Reshaping a minibinder against ferritin

The binder covered a largely helical surface of ferritin from Atopobiaceae, where charged and polar side chains lay beside a nonpolar patch. A miniprotein of 76 residues, it met this surface mainly through its first and third helices. All structures and binding effects described here were computed, and none was checked by experiment.

Target sequence: MTMAEKAEEVYDLLNRQINEELYSAYLYLTFADYYDERGLKGYANWYMVQVQEELAHAKILRRFLLDHDYSVKMFAIAEPDLEFDSDLAPLKAGLAHEKYITDCINKCYSAAAGIADWRTVKLLDWYIQEQGEEETNASDLIKDYELFGTSPQGLYALDQSYLNRTFVAPTMAM

Starting binder sequence: DDDDEDDEGLTREERLARYRRAKERMRELYKEAKKKLDAKKPDKAAARKLIEKLEKVMDTPITKYASRMLKEKLAQ

Each mutant was built from the working design, the best found up to that point, and compared with it. All substitutions were in the binder.

The first mutant was R12Q+Y30M+Y65F. R12 had rested against target V168 and Y30 against target F148, while Y65 had covered target F148, Q153, G154 and A157 and hydrogen-bonded to S151. The combination was predicted to be severely damaging. No reliable bound arrangement emerged, and although phenylalanine lacks the hydroxyl of tyrosine, the loss could not be assigned to any single substitution.

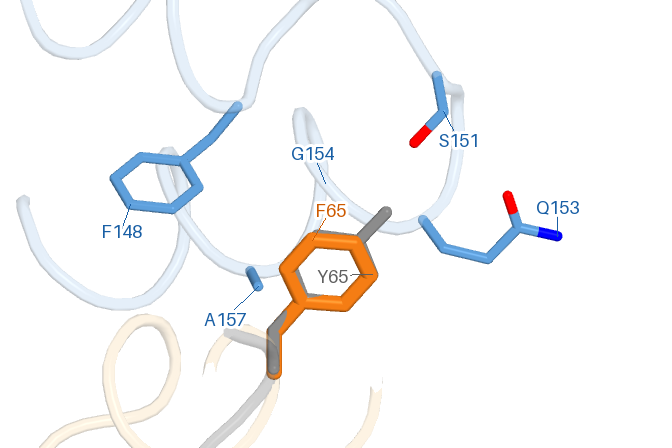
Y65F near target F148, S151 and A157, with the old side chain in gray, the new one in orange and target residues in blue. Only one of the repeated predictions is pictured each time, with dashes for its possible hydrogen bonds; some don't hold up in repeat predictions, and the text doesn't count them.

In R20Y+R27I+P61R, R20 had touched target E133 and T136 and hydrogen-bonded to N137. R27 had formed salt bridges with target D140 and D144, and P61 had lain against target A157, Q160 and S161. These changes were expected to hurt greatly. The binder could not be placed with confidence. Isoleucine cannot pair with carboxylates, but either accompanying substitution might also have been responsible.

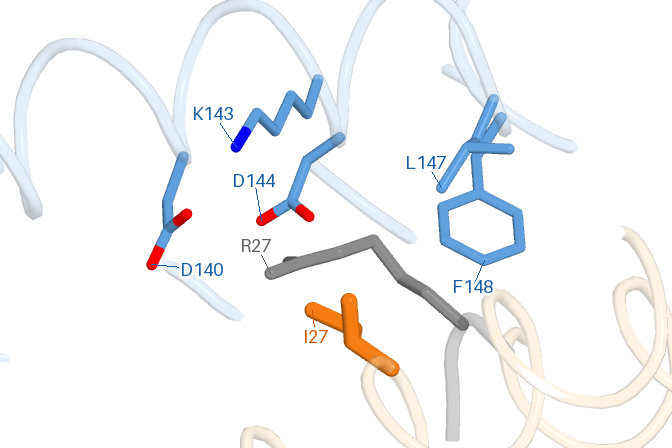
R27I beside target D140, K143, D144 and L147.

A66M lengthened a small side chain of the third helix that had sat against target F148. The predicted damage was large. No dependable model of the complex resulted, suggesting that there was too little room here for methionine, despite its nonpolar character.

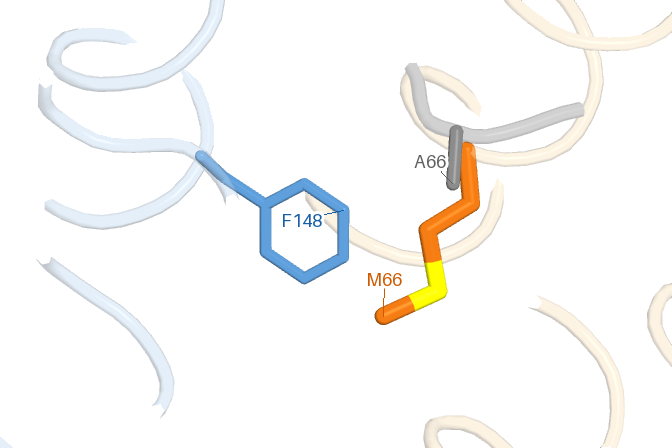
A66M next to target F148.

E13L removed a negative charge that had been close to another, on target E133. It was predicted to be tolerated, without advantage. The leucine touched target Q129 and binder L16 settled against target E133, but binder R20 lost its hydrogen bond to target N137. Gains and losses may have canceled, and E13 stayed.

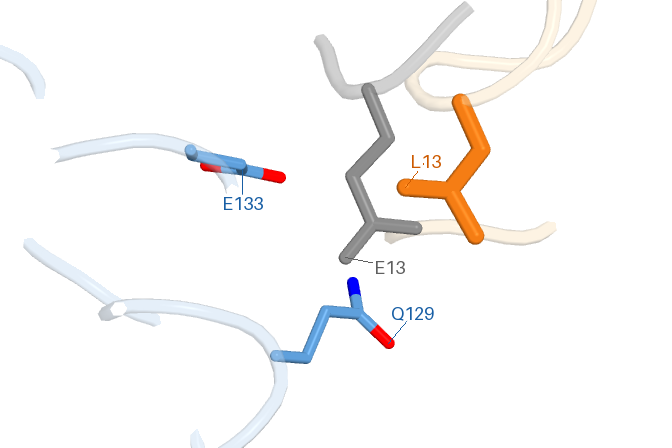
E13L with target Q129 and E133.

P61L replaced the proline that had met target A157, Q160 and S161 at the start of the third helix. This alone was expected to hurt binding badly. The position of the binder became uncertain. Proline is compact and restricts the backbone, so it may have shaped the helix entrance in a way that leucine could not.

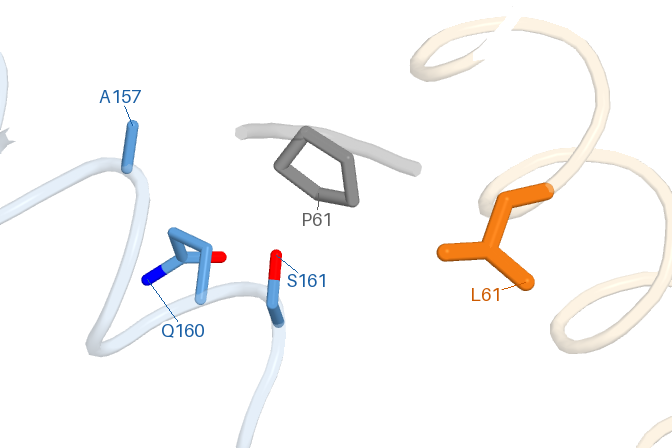
P61L, with the mutant superimposed on the earlier design's pose, near target A157, Q160 and S161.

R20N+T60N+Y65N introduced asparagine at sites in both contacting helices and a loop. R20 had reached target E133, T136 and N137, T60 had grazed target S161, and Y65 had spread over the patch around target F148. The predicted effect was roughly neutral. The binder shifted, leaving N20 brushing target T136, N60 free and N65 against target A157. Binder K23 lost its salt bridge to target D144, but E24 paired with target K143, L16 met target E133 and M69 reached target F148. These replacements probably compensated, so the tyrosine appeared dispensable in the altered pose. The mutant was not kept.

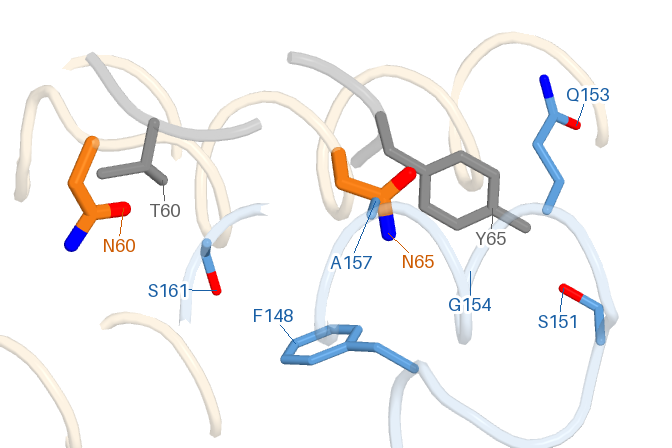
Y65N and T60N near target F148, S151, A157 and S161.

Next came E13K+K23N+I62Y. E13 had neighbored target E133, K23 had paired with target D144, and I62 had nestled among target F148, A157 and L158, with a backbone hydrogen bond to S161. Together the substitutions were predicted to be highly damaging. Modeling gave no convincing complex. A bulky tyrosine might have crowded the site of I62, although the charge changes could not be excluded.

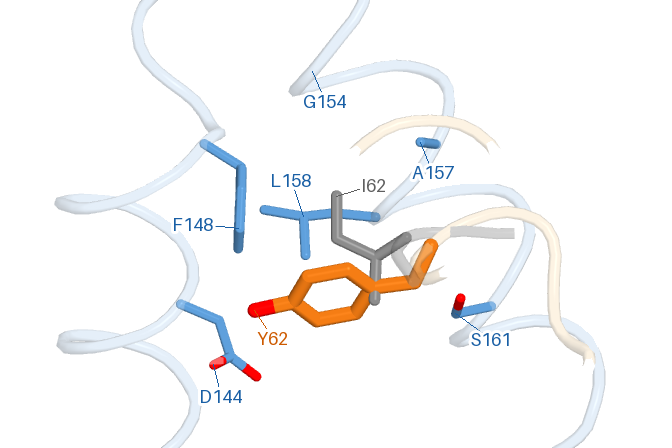
I62Y among target F148, A157, L158 and S161.

L16R changed a leucine of the first helix that had made no lasting contact with the target. It was expected to help greatly. The arginine formed salt bridges with target E53, E130 and E133. Nearby, binder R12 gained a hydrogen bond to the backbone of target V168 and contact with P170, and binder R20 paired with target E133. A long, positive side chain apparently suited this cluster of glutamates, which leucine had left unused. This mutant became the working design.

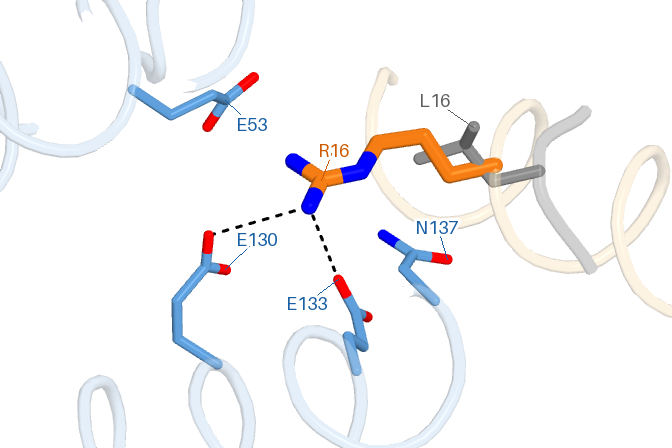
L16R facing target E53, E130 and E133.

In D3G+E8A+K23R, D3 had only skimmed target T171, E8 had lacked a steady partner, and K23 had formed a salt bridge with target D144. Little change in binding was predicted. G3 and A8 made no stable contacts, and R23 only brushed target D144. As with the earlier shifted pose, this salt bridge seemed expendable. The working design stood.

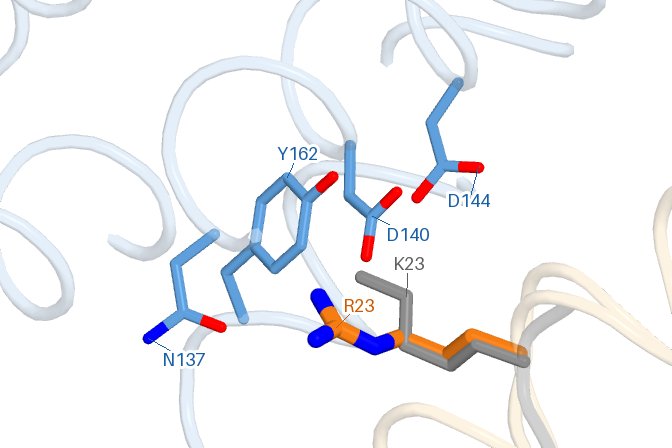
K23R near target D140 and D144.

R12F+R16K+R20K replaced the arginines along one stretch of the first helix. R12 had engaged target E53, V168 and P170, R16 had bridged to target E53, E130 and E133, and R20 had touched target E133 and T136. The exchange was expected to hurt. F12 retained only the contact with target V168 and K16 only the salt bridge to target E133, while K20 bonded to target E133 and N137. The network probably thinned because phenylalanine is uncharged and lysine lacks the broad guanidinium group with which arginine spans neighboring carboxylates.

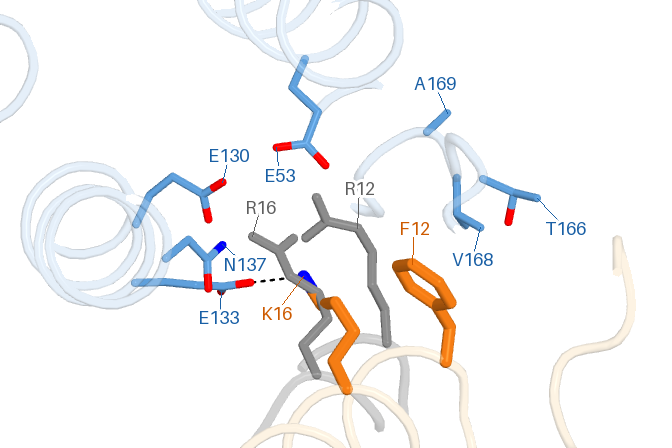
R12F and R16K with target E53, E130, E133 and V168.

With R12L+E24A+I62S, the residues replaced were R12, paired with target E53 and lying along V168 and P170; E24, near the similarly charged target D140; and I62, set against target F148, A157 and L158. This mutant was predicted to be damaging. L12 touched only target V168, E24A left no steady contact, and binder R16 lost its bridges to target E130 and E133. S62 added a hydrogen bond to target S161 but no longer reached F148 or A157. Weaker charge pairing and reduced nonpolar packing could both have contributed.

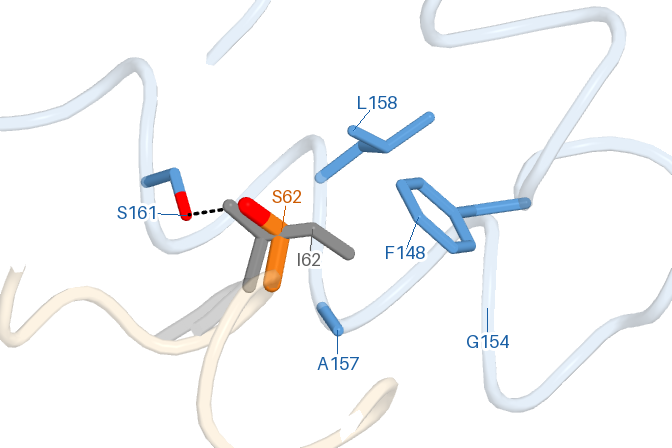
I62S beside target F148, A157, L158 and S161.

D3Q+P61V+Y65F altered the marginal contact of D3 with target T171, the packing of P61 on target Q160 and S161, and the tyrosine bonded to target S151. A large loss of binding was predicted. No trustworthy pose was found. Removal of the proline was a plausible cause, given P61L, whereas Y65F had never been examined alone.

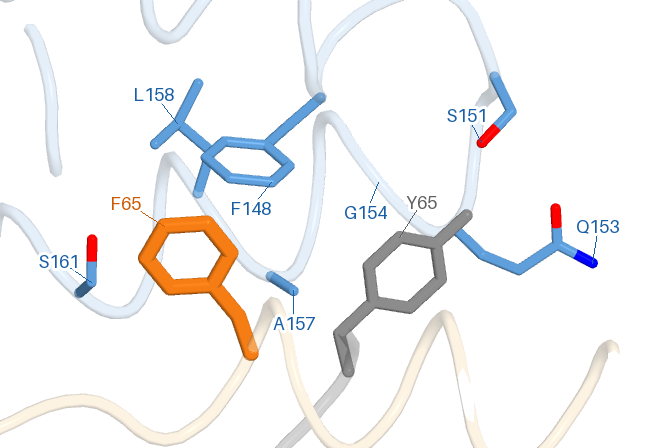
Y65F near target F148, S151, Q153 and A157.

L54V shortened a residue of the second helix that had no persistent target contact. It was predicted to be tolerated. Valine likewise stayed clear of the target, which probably explained the indifference, and leucine was retained.

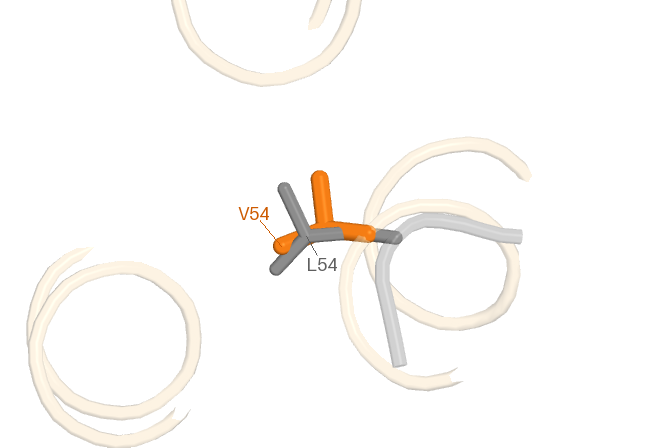
L54V, with no target residue close enough to be drawn.

R16T exchanged the arginine paired with target E53, E130 and E133 for a short, neutral residue. On its own it was expected to hurt severely. Threonine found no steady partner, and binder R12 lost its salt bridge to target E53, its hydrogen bond to V168 and its contact with P170. Mirroring L16R, the result suggested that R16 also held its neighbor against the target.

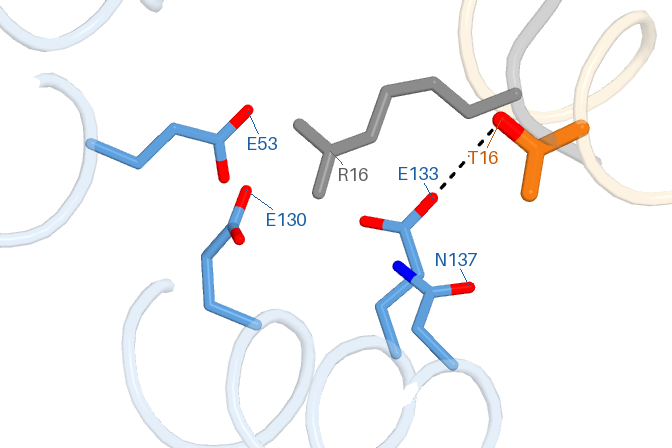
R16T opposite target E53, E130 and E133.

D2E extended an acidic residue near the amino terminus that had just reached target T171. Predicted binding was essentially unchanged. The glutamate made no lasting contact, consistent with a peripheral position, and was not adopted.

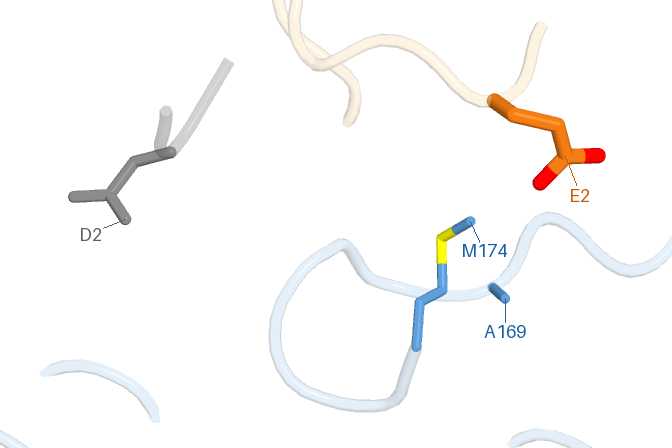
D2E, with the old binder superimposed on the new pose, near target A169 and M174.

In D3Y+R20Q+T60I, D3 and T60 had lightly touched target T171 and S161, respectively, while R20 had packed against target T136 and paired with E133. The combination was predicted to be advantageous. Y3 had no steady partner and I60 still only grazed target S161. Q20 kept the contact with target T136 and hydrogen-bonded to N137 and the backbone of E133, while binder R16 packed against target E133 and gained a bridge to E134. A neutral amide may have eased competition between neighboring arginines, although no mutant isolated R20Q. All three substitutions were carried forward.

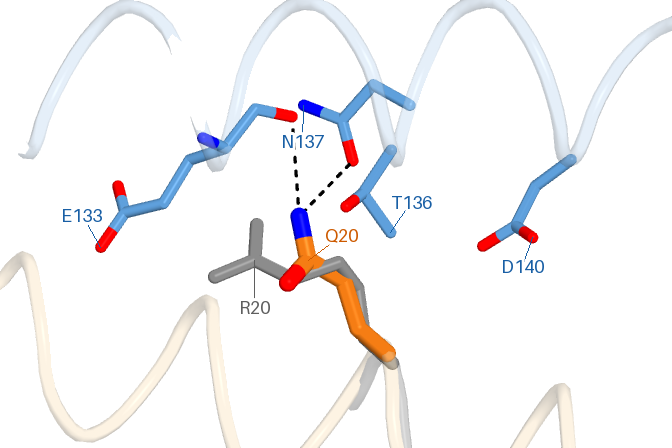
R20Q with target E133, T136 and N137.

The best design overall thus carried D3Y+L16R+R20Q+T60I. It was predicted to bind far better than the starting design, with a confidently modeled interface.

Final binder sequence: DDYDEDDEGLTREERRARYQRAKERMRELYKEAKKKLDAKKPDKAAARKLIEKLEKVMDIPITKYASRMLKEKLAQ

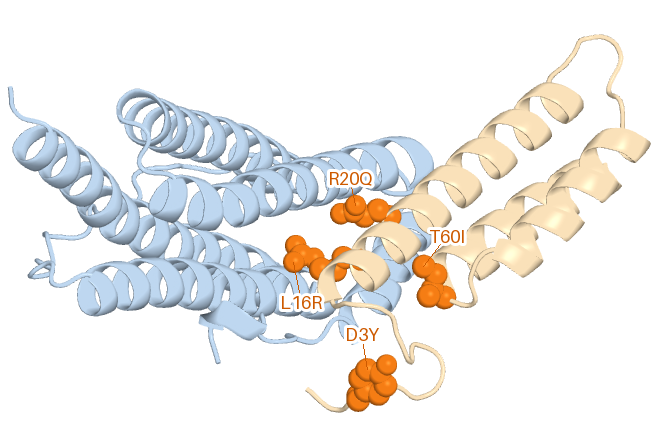
The final complex, with the target in pale blue, the binder in pale orange and side chains differing from the start as orange spheres.

The predictions favored, above all, arginine at binder position 16, supported by R12, facing the target glutamates E53, E130, E133 and E134. Leucine or threonine at 16 was clearly inferior, and mutants with nonpolar residues at 12 also fared poorly, though always with other changes. Glutamine at 20 fitted the polar surface at target T136 and N137. Binder R27 supplied positive charge to target D140 and D144, but its role was never tested separately.

Around target F148, the favored design presented binder M26, Y30, I62, Y65 and A66, a mixture of aliphatic and aromatic side chains, with P61 against target Q160 and S161. The models argued against enlarging A66 to methionine or replacing P61 and, less certainly, against tyrosine or serine at 62. Conservative changes at binder positions 2 and 54 offered no predicted benefit. What the models preferred was long, positive side chains for the acidic cluster and a close, uncrowded fit over the nonpolar patch.